# Reading a minibinder's interface with the acetolactate synthase small subunit

Our target is the small subunit of acetolactate synthase from Bacillota, the regulatory partner of an enzyme in branched-chain amino acid synthesis. The site spans helices, strands and loops, and it mixes many acidic side chains with a few basic, aromatic and aliphatic ones.

Here is the target sequence, which may be one domain of the protein: MNRAVLSLLVSNHFGVLTRVTNLFSQRGFNIASLAVGETENENYSRITITTSGDAASVNQIKLQLDKLEDVKIVQEIPDEQLFIREVMLVKVAPRPAQMEAFEKCVEDFNGRTQIIEDGCCIVEMTDTPASVNYFLEELREYHIKEISRTGGAALQLSTETVY

And here is our starting minibinder, 88 residues long: HKVTKADRAEARRTYVAMRARYFAMEAANNKLARELYQIWADKGGDDEALKAEIDEIVQAGVTAVHRVDAAIENFVNDFPERVRRSRQ

Structure prediction before any mutation:
Amino acid sequence: MNRAVLSLLVSNHFGVLTRVTNLFSQRGFNIASLAVGETENENYSRITITTSGDAASVNQIKLQLDKLEDVKIVQEIPDEQLFIREVMLVKVAPRPAQMEAFEKCVEDFNGRTQIIEDGCCIVEMTDTPASVNYFLEELREYHIKEISRTGGAALQLSTETVY
Amino acid sequence: HKVTKADRAEARRTYVAMRARYFAMEAANNKLARELYQIWADKGGDDEALKAEIDEIVQAGVTAVHRVDAAIENFVNDFPERVRRSRQ
């Protein structure tokens, strides 16, 4: 699967997210993940989109995004420069007999646990989307009740390509 | 497509070891960067040639840490296929 991570700097105008996502939908381009948040400038937000497609298709959507008035910058972050992290929260209800193995699993993935009632907790993990997927696979035997994931937020590692 | 319980246990041990290495390298690189930039600042914070040399050293460390992060991602994404290939 050819993954592409796009970073968009957008104005905080109403409807900007809808216009961005409509472009993907109208072109039949998938959105595997979308994360949005304000930047250091309150007038701008950053949208991180993880998508898949061949290089020609990805380039086409980049050109279309760049034409949108509210989209100030469109950047594809190359994998060798990609710093990406996502927060995952998962509500889990391990059986009492499973508790020791469950706690070891959370520790192995550097997660944090909040007990919310007897036999139920929320685990927080911040890592790459691939590591989050792996953790969830390892948690399948512990009765997952709910999952909430932010999607990957990404920045390009600076300056190693600058002279 | 069959990944055994033993295969999963081995993969988890490998993941844990790689992630521990990543964190250790990250901490060491951050410590080195802080120390080098402090030396530059202690000398007045205006030697741009020295700062550029420190930037290069720090960036080399960033690259090394990133390579481990990427290797973990590749390992995790490729694990079921690696098991299938090793049995052929």
């Amino acid at each position: 699967m050819n993954r592409a991570v796009l970073s968009l700097l957008v104005s905080n105008h109403f409807g900007v997210l809808t216009r961005v996502t409509n472009l993907f939908s109208q072109r039949g381009f998938n959105i595997a993940s979308l994360a949005v948040g304000e930047t250091e400038n309150e007038n701008y937000s950053r949208i991180t989109i993880t998508t898949s497609g061949d290089a020609a298709s990805v380039n086409q959507i980049k050109l279309q995004l760049d034409k949108l008035e509210d989209v100030k910058i469109v950047q594809e972050i190359p994998d060798e420069q990609l710093f990406i992290r996502e927060v995952m929260l998962v509500k889990v209800a391990p059986r009492p007999a499973q508790m020791e193995a469950f706690e070891k699993c959370v520790e192995d993935f550097n997660g944090r646990t909040q007990i919310i009632e007897d036999g139920c907790c929320i685990v927080e993990m911040t890592d790459t989307p691939a590591s989050v997927n792996y953790f969830l696979e390892e948690l399948r035997e512990y009765h997952i009740k709910e999952i909430s994931r932010t999607g990957g937020a990404a920045l390009q590692l600076s300056t190693e390509t600058v002279y | 497509h069959k990944v055994t319980k033993a295969d999963r246990a081995e993969a988890r041990r490998t993941y844990v070891a790689m992630r521990a290495r990543y964190f250790a390298m990250e901490a060491a690189n951050n410590k080195l960067a802080r120390e080098l930039y402090q030396i530059w600042a202690d000398k007045g914070g205006d030697d741009e040639a020295l700062k550029a040399e420190i930037d290069e050293i720090v960036q080399a460390g960033v690259t090394a840490v990133h390579r481990v992060d990427a290797a973990i991602e590749n390992f995790v994404n490729d694990f079921p296929e690696r098991v299938r290939r090793s049995r052929q």

The binder meets the site with two helices. Each design makes its substitutions in the best one so far, which we call the incumbent. Every structure and every shift in binding here comes from computation, with nothing measured at the bench.

## Phe for Tyr22, Ala for Asp69

We begin with phenylalanine in place of Tyr22, on the first helix, and alanine in place of Asp69, on the second. Set against the starting design, this one is predicted to bind worse.

Both original side chains engage the target's Arg85, the tyrosine through a hydrogen bond and the aspartate through a salt bridge. Phenylalanine lacks the hydroxyl, alanine lacks the charge, and neither keeps a lasting contact. Leaving that arginine without these partners probably explains the loss, though we cannot divide the blame. The start remains the incumbent.

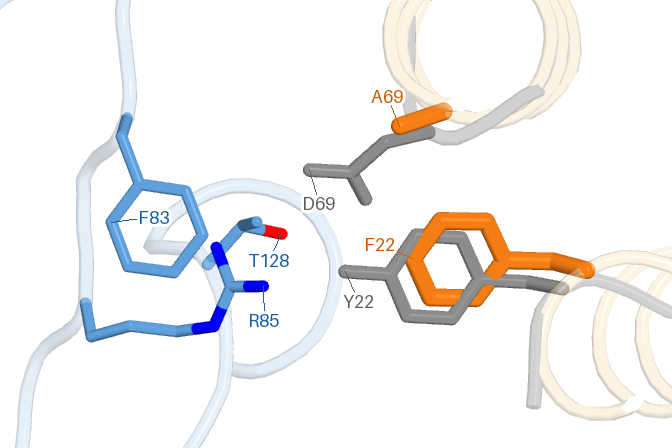
Phenylalanine in place of Tyr22 and alanine in place of Asp69 near target Phe83, Arg85 and Thr128, with old side chains gray, new ones orange and target residues blue. Each close-up shows one of several predicted models, with close polar atoms joined by dashes; the text follows the consensus of the predictions, so the two can differ.

## Tyr for Phe23, Asn for Gln59

With tyrosine in place of Phe23 and asparagine in place of Gln59, the binder is expected to hold the target much as before.

Both positions are peripheral. The ring at 23 grazes target Asn110, and as tyrosine it also brushes target Asp127. Shortening the amide at 59 gives up only a faint touch on target Thr159. We keep the incumbent.

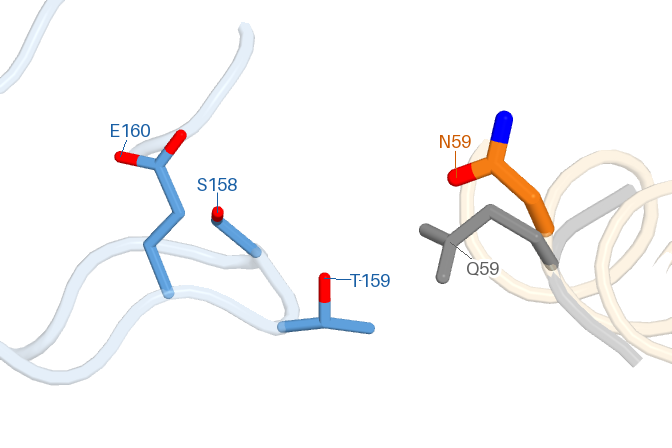
Asparagine in place of Gln59, with target Ser158, Thr159 and Glu160.

## Glu for Asp69, Ser for Val76

Relative to the incumbent, glutamate in place of Asp69 with serine in place of Val76 seems to leave predicted complex formation about the same.

The longer acid keeps the salt bridge to target Arg85 and reaches target Thr128. Serine, like valine, rests against target Ala130 and Tyr134. Meanwhile, the binder's Tyr15 and Arg19 each lose a hydrogen bond. Gains and losses may cancel, and neither substitution is kept from this design.

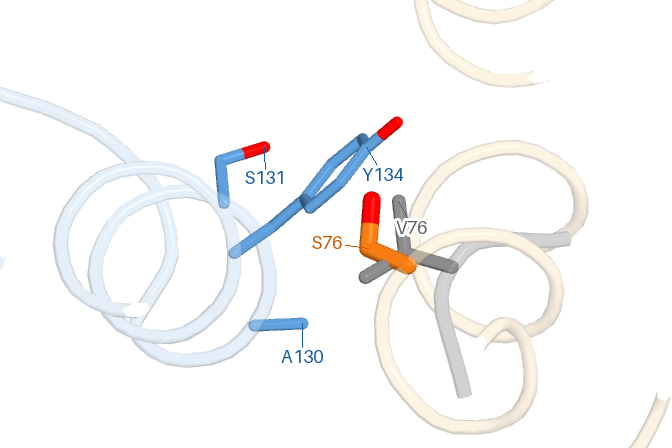
Serine in place of Val76, with target Ala130, Ser131 and Tyr134.

## Lys for Arg8, Ser for Arg19

Now compare the incumbent with a design carrying lysine in place of Arg8 and serine in place of Arg19. Its computed binding is roughly equivalent.

Position 8 only skims the target either way. At 19, the binder gives up a salt bridge to target Asp127 and a hydrogen bond to target Ser131. In exchange, serine hydrogen-bonds to target Asn110 and removes a positive charge from beside target Arg85. Relief of that repulsion may offset the lost bonds. The incumbent stays.

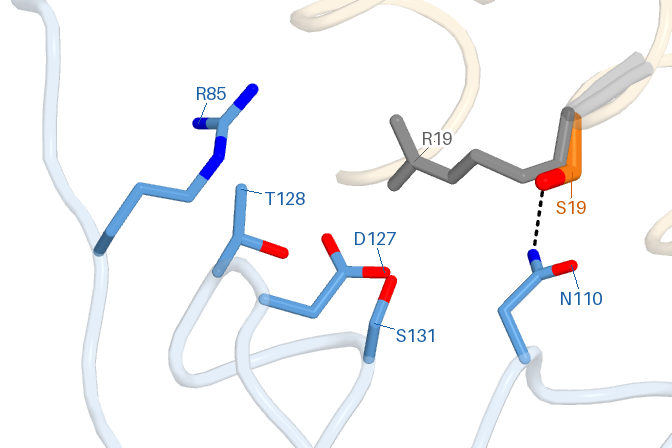
Serine in place of Arg19, with target Arg85, Asn110, Asp127 and Ser131.

## Gln for Tyr22, Gln for Glu73

With glutamine in place of both Tyr22 and Glu73, the binder is predicted to hold the target far less avidly.

In the incumbent, Tyr22 hydrogen-bonds to target Arg85, while Glu73 pairs with target Arg3 and lies against target Ala130. Glutamine has less reach than tyrosine and lacks glutamate's charge, so either position could suffer. This design cannot be placed reliably on the target, however, so we have no new contacts to inspect. We set it aside.

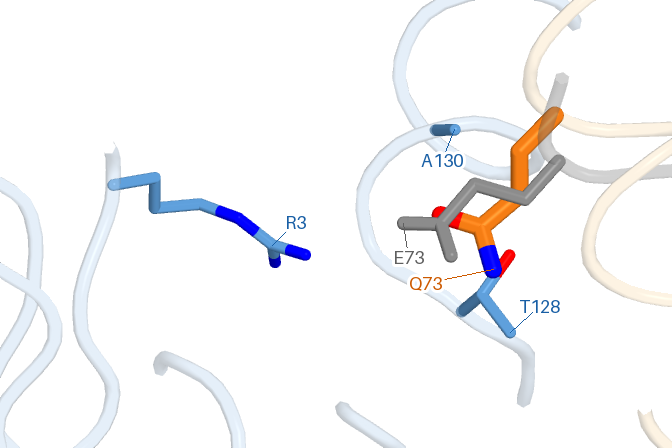
Glutamine in place of Glu73, with target Arg3, Thr128 and Ala130.

## Glu for Tyr22, Phe for His66

Against the incumbent, glutamate in place of Tyr22 with phenylalanine in place of His66 appears, in the model, to disfavor complex formation strongly.

The binder's His66 hydrogen-bonds to the backbone of target Asp79 and Glu80, which a phenylalanine ring cannot do. You might expect glutamate at 22 to suit target Arg85, but it is shorter than tyrosine and brings negative charge to an acidic site. Without a trustworthy pose, both explanations remain conjecture. The start is still our incumbent.

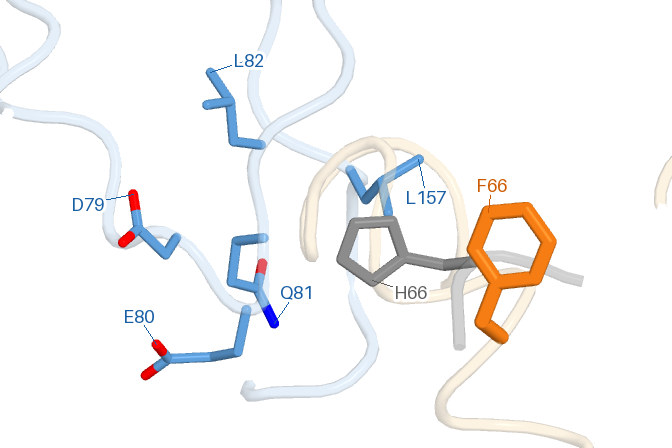
Phenylalanine in place of His66, laid onto the earlier design's pose, with target Asp79, Glu80, Leu82 and Leu157.

## Lys for Arg19, Ile for Ala70

Next we weigh lysine in place of Arg19 and isoleucine in place of Ala70 against the incumbent. Predicted binding is better.

Lysine keeps the salt bridge to target Asp127 and no longer crowds target Arg85 with like charge. The hydrogen bond from position 19 to target Ser131 goes, as does one from binder Tyr15 to target Asp127. Isoleucine adds a light touch on target Asp79 and Glu80. Recall that serine at 19 removed attraction and repulsion together. Lysine may help by retaining the attraction, though isoleucine could also contribute. Both substitutions pass into the new incumbent.

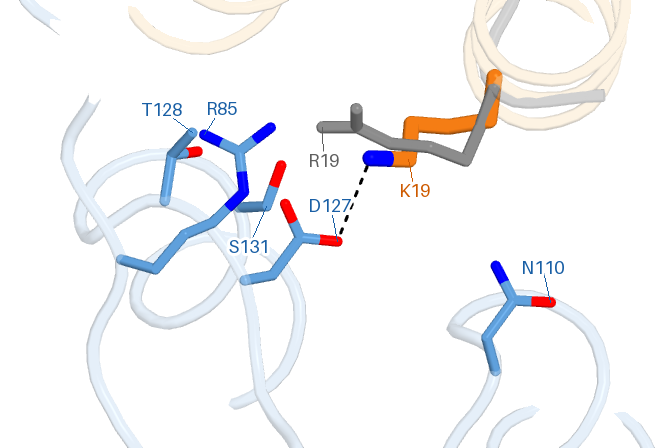
Lysine in place of Arg19, with target Arg85, Asp127 and Ser131.

## Phe for Tyr15, Arg for Val16

With phenylalanine in place of Tyr15 and arginine in place of Val16, the modelled binder may well grip the target less tightly.

The ring at 15 still lies against target Phe109, Ser131 and Tyr134, but its hydrogen bond to that serine is gone. Arginine gains salt bridges to target Glu107 and Asp108, yet approaches the target's positive Lys104, and binder Arg12 stops packing against target Asp108. The new ion pairs apparently fail to cover these costs, so we keep neither substitution.

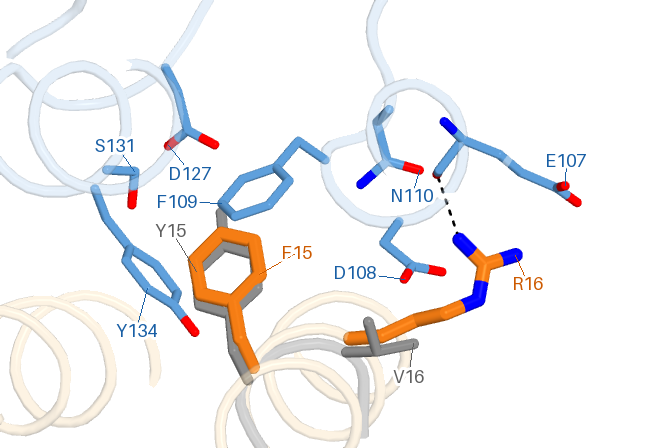
Phenylalanine in place of Tyr15 and arginine in place of Val16, with target Glu107, Asp108, Phe109, Ser131 and Tyr134.

## Glu for Asp69, Gln for Glu73

Relative to the incumbent, glutamate in place of Asp69 with glutamine in place of Glu73 is predicted to favor complex formation.

Position 69 keeps its bridge to target Arg85, while 73 loses its bridge to target Arg3 but stays against target Ala130. Both now press on target Thr128, and binder Val62 settles against target Leu157. Closer packing and one less negative charge plausibly suit this surface. We have seen each substitution fare differently with another partner, which warns us against judging either from one pair. This design becomes the incumbent.

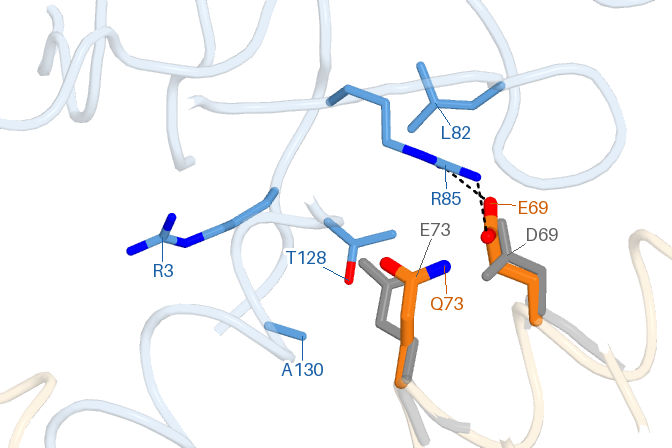
Glutamate in place of Asp69 and glutamine in place of Glu73, with target Arg3, Arg85, Thr128 and Ala130.

## Val for Tyr15, His for Val16

Take valine in place of Tyr15 and histidine in place of Val16. Compared with the incumbent, computed binding is far worse.

Valine is probably too short to cover target Phe109, Ser131 and Tyr134 as tyrosine does, and it has no hydroxyl. Histidine puts a larger group where Val16 meets target Asp108. No dependable pose emerges to test either idea, and the incumbent stands.

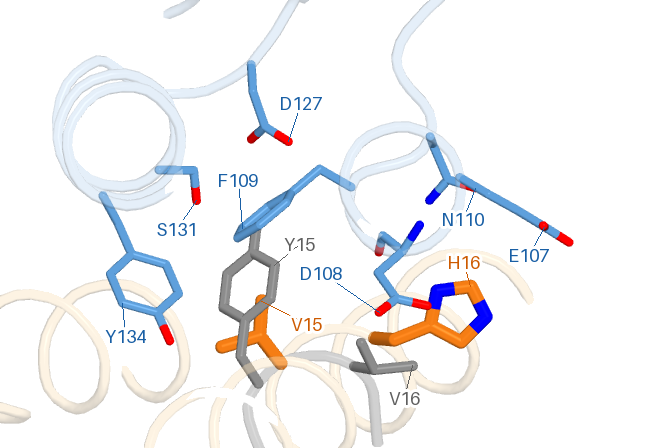
Valine in place of Tyr15 and histidine in place of Val16, with target Asp108, Phe109, Ser131 and Tyr134.

## Arg for Glu56, Leu for Pro80

With arginine in place of Glu56 and leucine in place of Pro80, both on the second helix, the binder is expected to hold the target far more avidly.

Proline has no lasting contact, whereas leucine nestles against target Asn133, Tyr134 and Glu137. Other binder residues join in: Phe79 meets target Tyr134, and Arg8 and Arg87 both form salt bridges with target Glu137. Proline lacks the backbone amide hydrogen that a helix uses, so replacing it may steady this whole stretch. Position 56 stays out of contact, although reversing its charge could help at a distance. The contacts point toward leucine without isolating it, and we carry both forward.

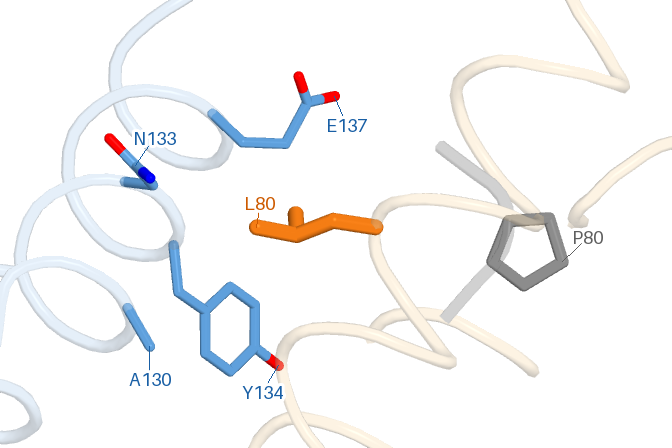
Leucine in place of Pro80, with the old binder laid onto the new pose beside target Asn133, Tyr134 and Glu137.

## Glu for Arg12, Ala for Leu80

Relative to this incumbent, glutamate in place of Arg12 with alanine in place of Leu80 is computed to disfavor the complex heavily.

The binder's Arg12 bridges two target acids, Asp108 and Glu138, and glutamate turns both attractions into repulsions. Alanine, for its part, loses all of leucine's packing. Either could be costly, and we keep neither.

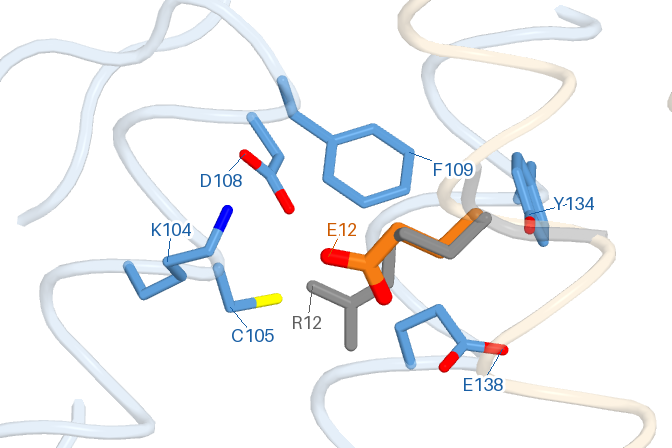
Glutamate in place of Arg12, with target Cys105, Asp108, Phe109, Tyr134 and Glu138.

## Gln for Phe23, Asn for His66

Here we set glutamine in place of Phe23 and asparagine in place of His66 against the incumbent. Predicted binding comes out about equal.

Glutamine loosens the contact with target Asn110. Asparagine packs less extensively than histidine, but still hydrogen-bonds to the target backbone, now at Asp79 and Glu80 instead of Asp79 and Leu82. That suggests hydrogen bonding matters more at 66 than a ring does. The incumbent is unchanged.

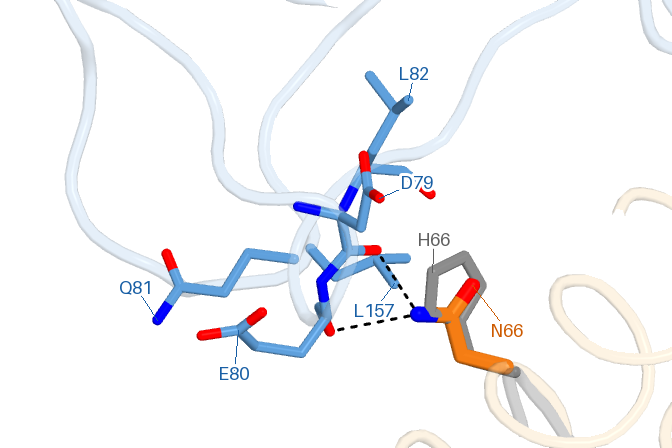
Asparagine in place of His66, with target Asp79, Glu80, Leu82 and Leu157.

## Ile for Tyr15, His for Phe23

With isoleucine in place of Tyr15 and histidine in place of Phe23, the prediction is that the binder may well bind less avidly.

Isoleucine still reaches target Phe109 and Tyr134, but loses both packing and hydrogen bonding with target Ser131. Binder Lys19 picks up a bond to that serine, while Arg8 loses a salt bridge and Arg12 some packing. Histidine only grazes target Asn110. Since similar loosening at 23 is tolerated with glutamine, suspicion falls mainly on position 15. We stay with the incumbent.

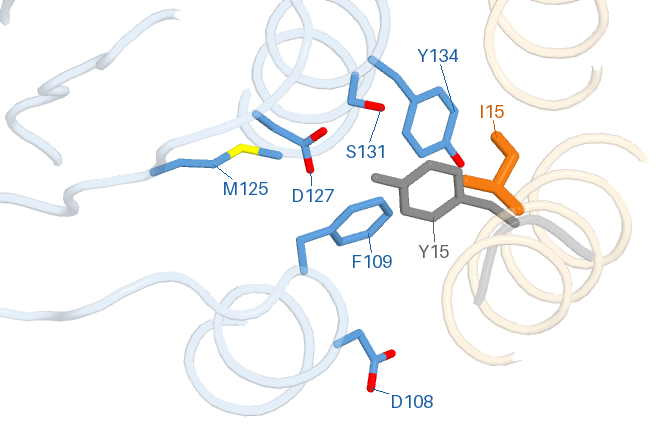
Isoleucine in place of Tyr15, with target Phe109, Ser131 and Tyr134.

## Leu for Val62, Ile for Val76

Relative to the incumbent, leucine in place of Val62 with isoleucine in place of Val76 seems to leave modelled complex formation essentially unaffected.

Leucine meets target Leu157 as valine does, and isoleucine adds target Ser131 to its contacts with target Ala130 and Tyr134. But the binder's His66 and Gln73 lose packing against target Leu82 and Thr128, respectively. The extra bulk appears merely to redistribute contact, so the incumbent holds.

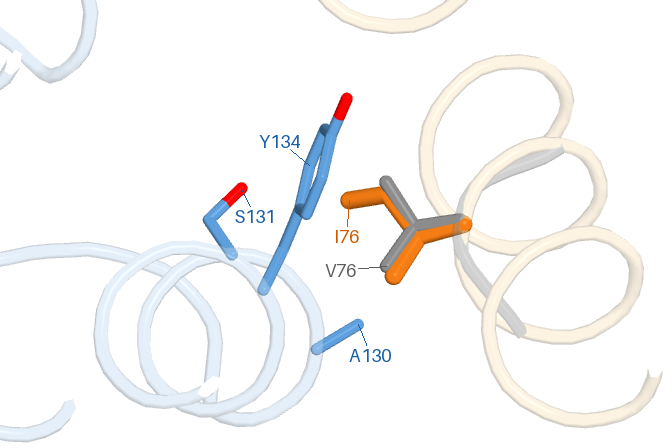
Isoleucine in place of Val76, with target Ala130, Ser131 and Tyr134.

## What this target asks of a binder

The best design overall carries Lys19, Arg56, Glu69, Ile70, Gln73 and Leu80. It is predicted to bind far better than the start, with a confidently modelled interface.

Here is its sequence: HKVTKADRAEARRTYVAMKARYFAMEAANNKLARELYQIWADKGGDDEALKAEIDRIVQAGVTAVHRVEIAIQNFVNDFLERVRRSRQ

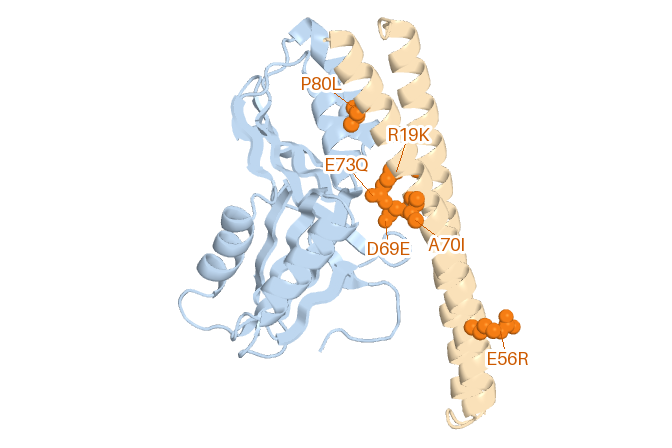
The whole final complex, with the target pale blue, the binder pale orange and side chains that differ from the start as orange spheres.

On the binder's first helix, the predictions favor arginine at 12, between target Asp108 and Glu138, and tyrosine at 15, offering a ring to target Phe109 and Tyr134 and a hydroxyl to target Ser131. They also favor lysine at 19 for target Asp127, and tyrosine at 22 for target Arg85.

On the second helix, they favor a hydrogen-bonding side chain at 66 and an acid at 69 facing target Arg85, with glutamate there pairing well with neutral glutamine at 73. Leucine at 80 fits against target Tyr134, while binder Arg8 and Arg87 engage target Glu137. Binder positions 23, 59, 62 and 76 look more forgiving.

Because the substitutions come in pairs, these preferences remain inferences. With that caution, the predictions argue against an acid at 12, proline or alanine at 80, giving up either interface tyrosine, and stripping the polar groups from 66 or 69.